Engineer: Which surface does this antibody Fv cover on its target, a DUF4145 domain-containing protein from a Poribacteria bacterium?

The target sequence is: MEKTDTEKLEILLKHWIEHNEEHAKEFGEWAERVKTLGNIAVHDDIGKAVEKMREANEYLLKALMMLER

The starting design is: VH: EVQLVESGGGLVQPGGSLRLSCAASGFIYKYASTHWVRQSPGKGLEWVARILASLGIIRYADSVKGRFTISADTSKNTAYLQMNSLRAEDTAIYYCSRLEIAARPIRSYWGQGTLVTVSS VL: DIQMTQSPILLSASVGDRVTITCRASQDIEILLAWYQQRTNGSPRLLIYSASKLASGVPSRFSGSRSGTDFTLTISSLQPEDEADYYCQQLYSTVFTFGAGTKVEIK

In silico complex, binder last:
């Protein structure tokens, strides 16, 4: 039985949200390493990217919440 | 079955601190967020804070930002609300609530609440 | 912050009546609106999510609808156990604002 596009999108949204957080954590780890090396500007820029990725995940969570089955 | 139990409420003087706990029993859903919602005596509900720890999402109401800290210990199935610099207007029953937004149907659970009284 | 204006503040009705509670959002919130019931000395309970979806275990006499930024909770035939406070909550922004509440009393 083939999955509907709605069922496929539900699976993809969960997958995308998980992968975004995995990347955000990795970004955060490297931002801390760079801060330890004294490059505060790079730390701040990567930290901002982490914030934006988590904001993006909030929109994906809203989409998931609204998705009808 | 998921059950939520709040604890840590009590009487405290203005400027004091309290730590509330919200212990969950039962299965934890990956995309469940934990919320703190308070209700002053004879008044309505006010949302305070939320955490979705698996996704690094933490949000606060402006009225508590900088004074309250929400956190979670997933190994203990417990969320916390550290309340510092307490004011009289923080007096309320504090409920914890869990919202499972990826569940179908969406599921919502509430504890019975814990009373916080901030008074001289 | 998104303001949720709830009306009426107090509603008095008889068993069997159709009652309607309204919540207006100060901006577009899509369908990200929930309705809660709180009986005297009780905790809140989710009734409706996504504006119109009935939560698990909630009687079918409860329904929700949306017209633009106006949201409506309807109880088709009021029962004694429906005497409670009712709240809407938006789940659209980063802060999840409640309406001020509607008290439903049985005459």
């Amino acid at each position: 039985m083939e999955k509907t596009d709605t069922e496929k999108l539900e699976i993809l949204l969960k997958h995308w949200i998980e992968h975004n957080e995995e990347h955000a954590k990795e970004f955060g780890e490297w931002a801390e390493r760079v801060k330890t090396l004294g490059n505060i500007a790079v730390h701040d820029d990567i930290g901002k990217a982490v914030e934006k990725m988590r904001e993006a995940n909030e929109y994906l969570l809203k989409a998931l919440m609204m998705l009808e089955r | 079955e998921v059950q939520l139990v709040e604890s840590g409420g009590g009487l405290v003087q203005p400027g004091g601190s309290l730590r509330l706990s919200c212990a969950a029993s039962g299965f934890i859903y990956k995309y469940a967020s934990t919320h703190w919602v308070r209700q002053s005596p004879g008044k309505g509900l006010e949302w305070v804070a939320r955490i979705l720890a698996s996704l690094g999402i933490i949000r606060y109401a402006d009225s508590v930002k900088g004074r309250f800290t929400i956190s979670a210990d997933t190994s203990k199935n417990t969320a916390y609300l550290q309340m510092n610099s307490l004011r009289a207007e923080d007096t309320a029953i504090y409920y914890c609530s869990r919202l499972e937004i990826a569940a179908r149907p969406i599921r919502s659970y509430w504890g019975q609440g814990t009373l916080v009284t901030v008074s001289s | 912050d998104i303001q949720m204006t709830q009306s009426p503040i107090l509603l008095s009705a008889s068993v069997g009546d159709r009652v309607t509670i309204t919540c207006r959002a100060s901006q577009d919130i899509e369908i990200l609106l929930a309705w809660y019931q709180q009986r005297t000395n009780g905790s809140p309970r989710l009734l409706i999510y996504s504006a119109s979806k009935l939560a698990s275990g909630v009687p079918s006499r409860f329904s929700g609808s949306r017209s633009g930024t106006d949201f409506t909770l309807t109880i088709s035939s009021l029962q004694p156990e429906d005497e409670a406070d009712y709240y809407c909550q938006q789940l659209y922004s980063t802060v999840f604002t409640f309406g001020a509440g509607t008290k439903v009393e049985i005459k």

Analyst: It covers a mostly helical face, where Ile17, Leu61, Leu64, Met65 and Met66 lie among charged residues such as Lys14, Glu18, Glu58 and Lys62. H: and L: mark the binder's heavy and light chains, unprefixed residues are the target's, and numbering is sequential along each chain. All structures and interface effects here are computed, not measured.

Engineer: What does H:Y31W+H:S54D do in the first round?

Analyst: Computed binding goes up, making this the current lead. In CDR-H1, H:Tyr31 rests on Lys14 and hydrogen-bonds to its backbone and to Glu18. Tryptophan loses those bonds but lies against Lys14, Ile17 and Glu18, so nonpolar coverage may matter more here. H:Asp54, like the serine, only grazes Glu21 and Lys25. Neither substitution is tested alone.

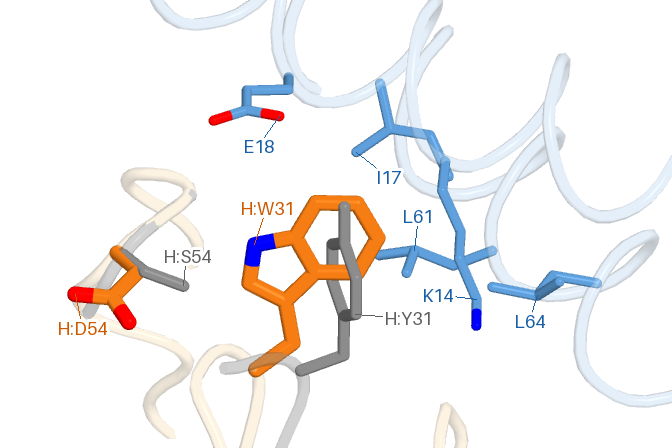
H:Y31W+H:S54D near Lys14, Ile17 and Glu18, with old side chains gray, new ones orange and target residues blue. In every panel, a dashed line is a polar contact in that particular model; a bond that most other predictions lack is treated as absent in the text.

Engineer: And H:G56F+L:I31V+L:L91W?

Analyst: The modelled interface rates about the same, so the current lead stays. H:Phe56 in CDR-H2 reaches Glu21, Lys25 and Arg54, L:Val31 keeps isoleucine's contact with Met66, and L:Trp91 settles against Met65. The added contact brings no evident gain.

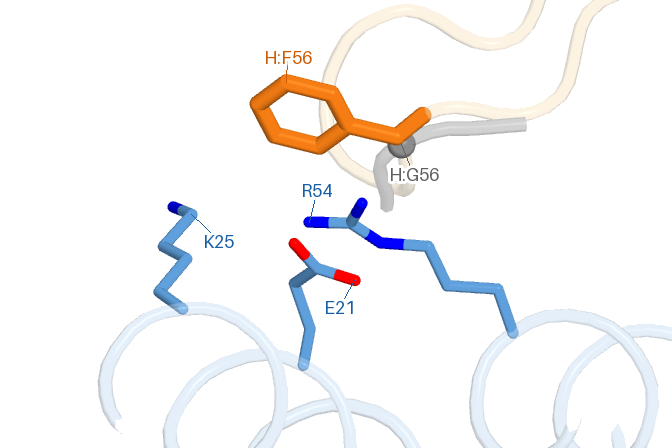
H:G56F beside Glu21, Lys25 and Arg54.

Engineer: What about H:K30G+L:L32S+L:L91F?

Analyst: That is predicted to impair binding. Glycine removes the H:Lys30 salt bridge to Glu18. In CDR-L1, L:Leu32 nestles against Lys62, Met65 and Met66, whereas serine hardly reaches the target. L:Phe91 contacts those same residues, apparently without making up for the losses.

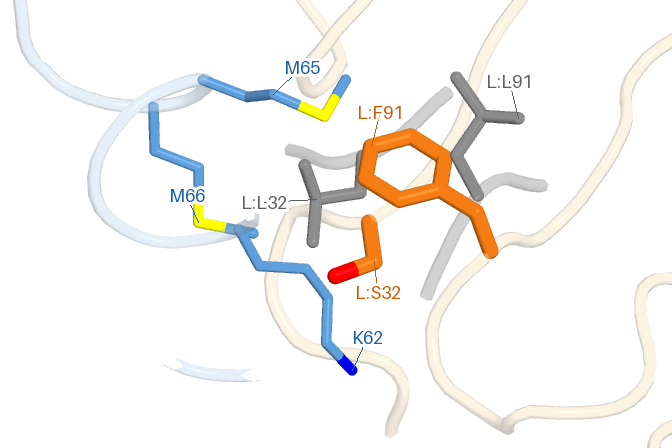
L:L91F+L:L32S near Lys62, Met65 and Met66.

Engineer: How does H:R59Y+H:R104L+L:K53R fare?

Analyst: Computed binding goes down. H:Tyr59 loses arginine's salt bridge to Glu58. In CDR-H3, H:Leu104 leans on Arg69, but its side chain cannot replace arginine's hydrogen bond to the Leu64 backbone. The salt bridge that L:Arg53 forms with Glu68 seems insufficient compensation.

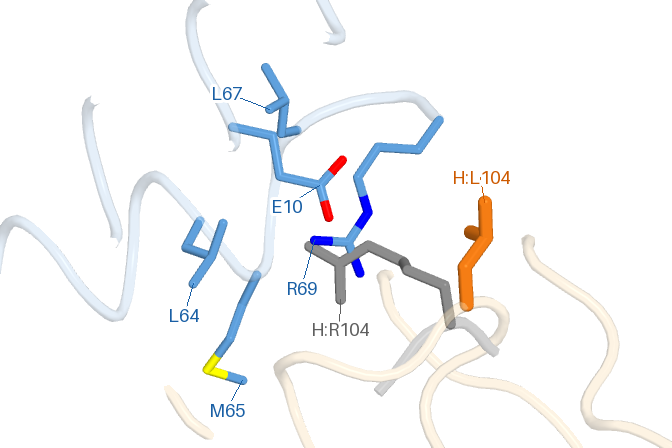
H:R104L with Leu64, Leu67 and Arg69.

Engineer: What happens with H:Y29S+H:W31F+H:A102D?

Analyst: The modelled interface improves, and this becomes the current lead. H:Ala102 in CDR-H3 only brushes Lys14 and Leu64, while aspartate forms a salt bridge with Lys14. H:Phe31 covers the same residues as tryptophan, and H:29 has no lasting contact before or after. The new charge pair is a plausible cause, though it is not isolated.

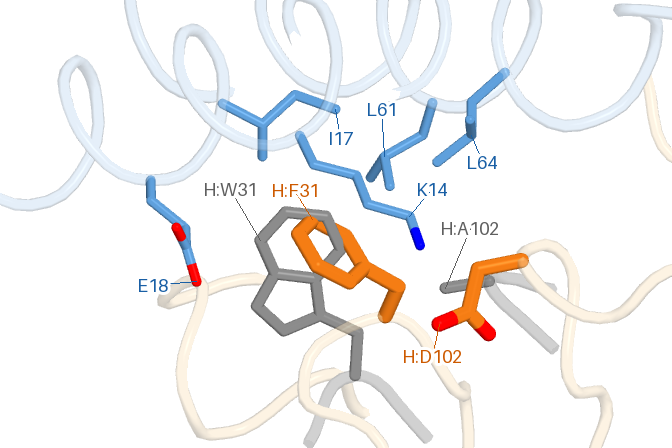
H:W31F+H:A102D near Lys14, Ile17 and Glu18.

Engineer: Where does H:L55M+L:Y92I take us?

Analyst: It is expected to reduce affinity. H:Leu55 in CDR-H2 spans Ile17 and Leu61, but methionine keeps only Ile17, perhaps because its unbranched shape fits less well. L:Ile92 retains tyrosine's hydrogen bond to Lys62, which uses the binder's backbone.

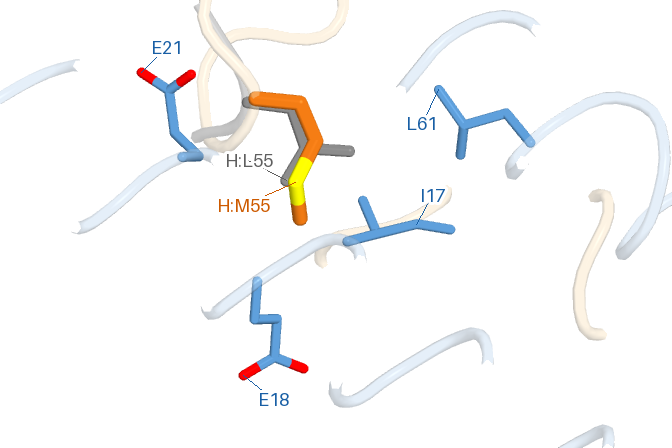
H:L55M near Ile17 and Leu61.

Engineer: And H:R50M+H:L55S, both in CDR-H2?

Analyst: Computed binding falls sharply. Methionine gives up the H:Arg50 salt bridge to Glu58. H:Ser55 makes a backbone hydrogen bond to Asn57 but leaves Ile17 and Leu61. Losing a charge pair and hydrophobic cover together probably explains the drop.

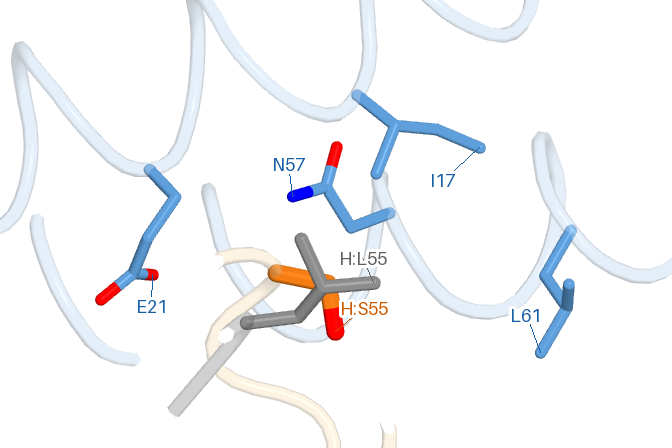
H:L55S with Ile17, Asn57 and Leu61.

Engineer: What comes of H:P105S+H:S108T?

Analyst: The modelled interface deteriorates greatly. Neither CDR-H3 position holds a steady target contact, before or after. Yet H:Arg104 loses its hydrogen bonds to the Leu64 and Leu67 backbone, H:Ile101 shifts from Leu61 to Leu64, and H:Asp102 approaches the like-charged Glu10. The rigid proline may be holding the loop in shape.

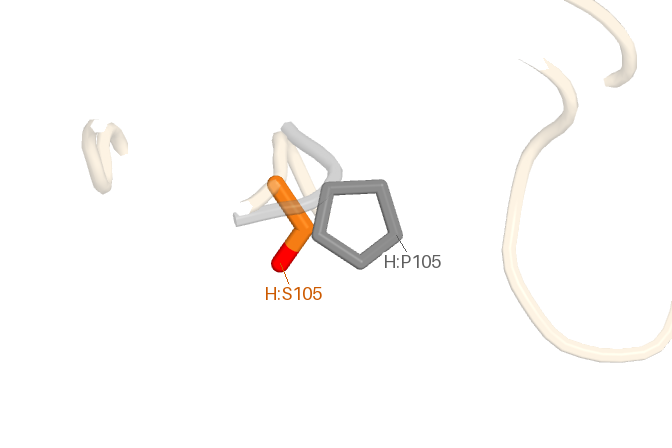
H:P105S, with no target residue close enough to be drawn.

Engineer: How about H:I57L+L:S50Q?

Analyst: Predicted binding is essentially unchanged, and the current lead stands. H:Leu57 keeps isoleucine's contact with Glu58 and adds Leu61. L:Gln50 in CDR-L2 hydrogen-bonds to the Met65 and Leu67 backbone, which serine does not. However, H:Leu55 leaves Leu61 and L:Ile31 leaves Met66, so gains and losses may cancel.

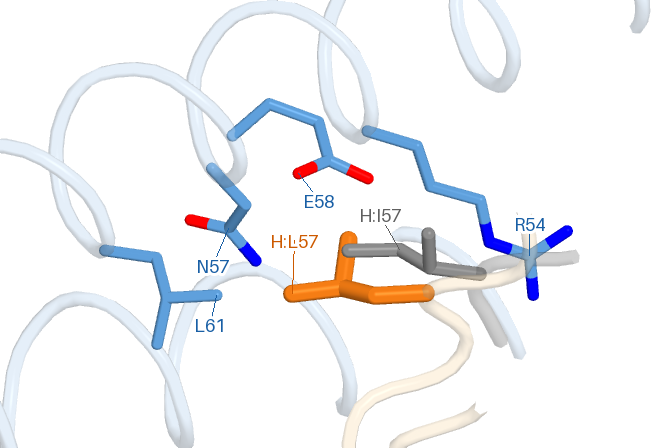
H:I57L beside Glu58 and Leu61.

Engineer: What is the effect of H:D102G+H:R104K+L:T94D?

Analyst: These substitutions are predicted to impair binding. H:Gly102 trades the Lys14 salt bridge for a backbone hydrogen bond, and L:Asp94 in CDR-L3 puts negative charge near Glu58. H:Lys104 still bonds to the Leu64 and Leu67 backbone and adds Met65, so the other changes look the likelier causes.

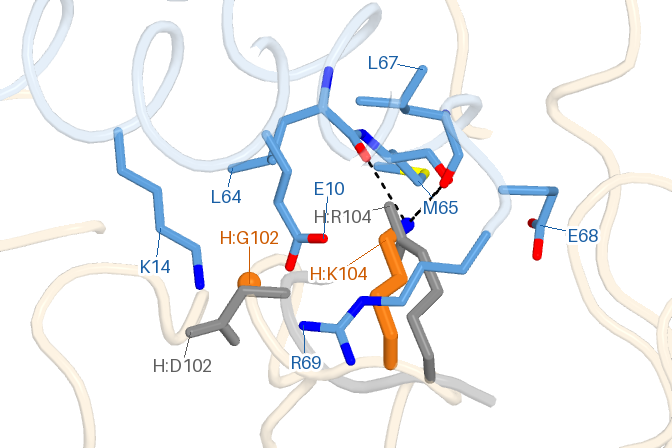
H:R104K+H:D102G near Lys14, Leu64, Met65 and Leu67.

Engineer: And H:R104D+L:Y92R?

Analyst: Expect a large reduction in affinity. H:Asp104 merely grazes Arg69, and the bonds to Leu64 and Leu67 disappear. Backbone carbonyls at a helix end generally suit a positive hydrogen-bond donor, which aspartate is not. L:Arg92 keeps the backbone bond to Lys62, though it adds positive charge beside a lysine.

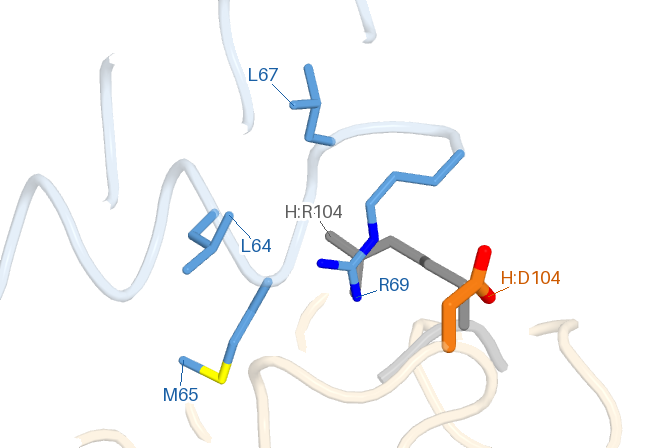
H:R104D near Leu64, Leu67 and Arg69.

Engineer: What does H:I57D+H:I101L+L:Y92H give?

Analyst: Computed binding goes down steeply. H:Asp57 loses isoleucine's contact with Glu58, and the H:Arg50 salt bridge also breaks, possibly disturbed by the added acid. H:Leu101 retains Met65 but loses Leu61, as does H:Leu55. L:His92 preserves the backbone bond to Lys62.

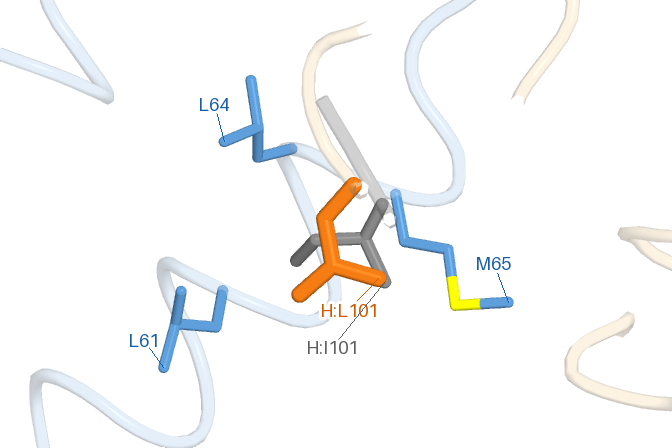
H:I101L with Leu61, Leu64 and Met65.

Engineer: How does the round with H:L52I+H:G56L+H:I57V go?

Analyst: The modelled interface deteriorates markedly. H:Ile52 still touches Leu61 and H:Leu56 gains Glu21 and Lys25, but the shorter H:Val57 scarcely reaches Glu58, and H:Leu55 slips off Leu61. Bulk at H:56 is tolerated in the earlier phenylalanine variant, and these contacts do not fully explain so large a fall.

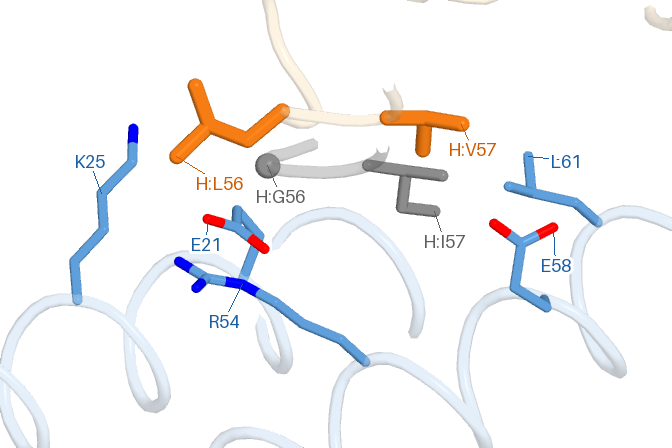
H:G56L+H:I57V near Glu21, Lys25, Glu58 and Leu61.

Engineer: What about L:L32Q+L:L91W?

Analyst: This pair is predicted to impair binding severely. Polar L:Gln32 keeps Met66 but loses Lys62 and Met65, while L:Trp91 contacts Met65 as leucine does. That tryptophan also appears in a round with no net change, so suspicion falls on removing L:Leu32, in keeping with the serine variant.

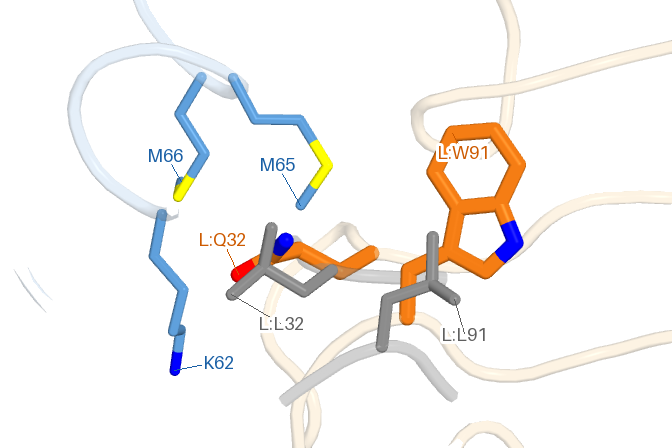
L:L32Q+L:L91W beside Lys62, Met65 and Met66.

Engineer: And H:L55D+H:G56D?

Analyst: Computed binding drops a long way, and the placement is too uncertain to describe new contacts. In the current lead, H:Leu55 covers Ile17 and Leu61, and H:Gly56 lies near Glu21 and Arg54. Acids would plausibly clash with that hydrophobic patch and the nearby glutamate.

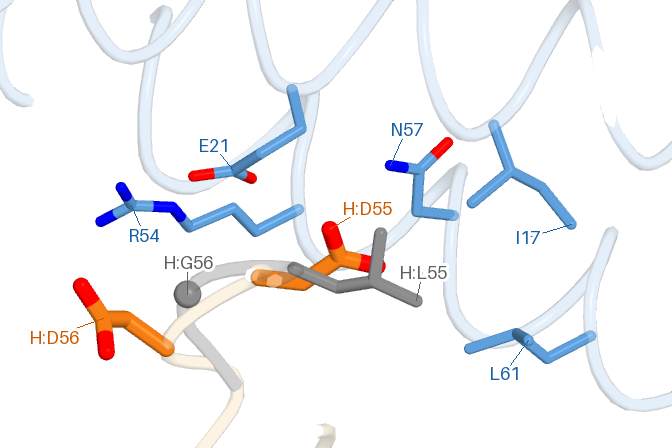
H:L55D+H:G56D with Ile17, Glu21 and Leu61.

Engineer: Which design comes out best overall?

Analyst: The one from round five, carrying H:Y29S+H:Y31F+H:S54D+H:A102D relative to the start. It is predicted to bind far better than the starting design, with moderate confidence in the modelled interface.

Its sequence is: VH: EVQLVESGGGLVQPGGSLRLSCAASGFISKFASTHWVRQSPGKGLEWVARILADLGIIRYADSVKGRFTISADTSKNTAYLQMNSLRAEDTAIYYCSRLEIDARPIRSYWGQGTLVTVSS VL: DIQMTQSPILLSASVGDRVTITCRASQDIEILLAWYQQRTNGSPRLLIYSASKLASGVPSRFSGSRSGTDFTLTISSLQPEDEADYYCQQLYSTVFTFGAGTKVEIK

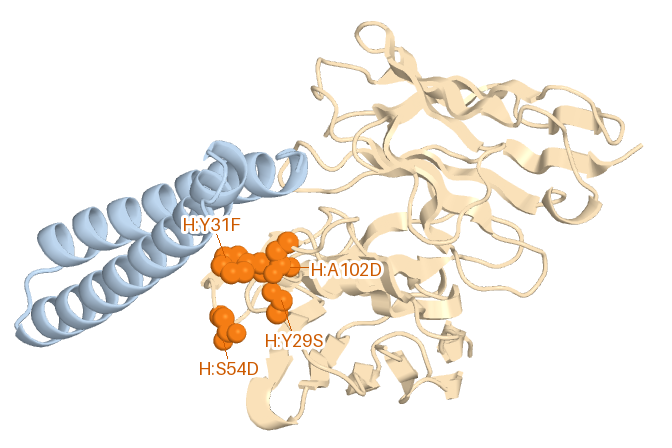
The whole final complex, with the target pale blue, the binder pale orange and side chains that differ from the start as orange spheres.

Engineer: So what does this target want from a binder?

Analyst: The predictions favor a hydrophobic center ringed by matched charges, although substitutions come in groups and individual roles remain inferences. The center uses an aromatic ring at H:31 against Lys14, Ile17 and Glu18, with H:Leu52, H:Leu55 and H:Ile101 covering Leu61, and L:Leu32 against Met65 and Met66. Isoleucine or leucine suits H:57.

Around it, they favor H:Asp102 opposite Lys14 and positive side chains opposite the glutamates: H:Lys30 for Glu18, H:Arg50 and H:Arg59 for Glu58, and L:Lys53 for Glu68. H:104 appears to need a long, positive donor for the Leu64 and Leu67 backbone, with H:Pro105 probably supporting the loop.

They argue against polar replacements for H:Leu55 or L:Leu32, acids near Glu58 or at H:104, and adding bulk simply to touch more of the target.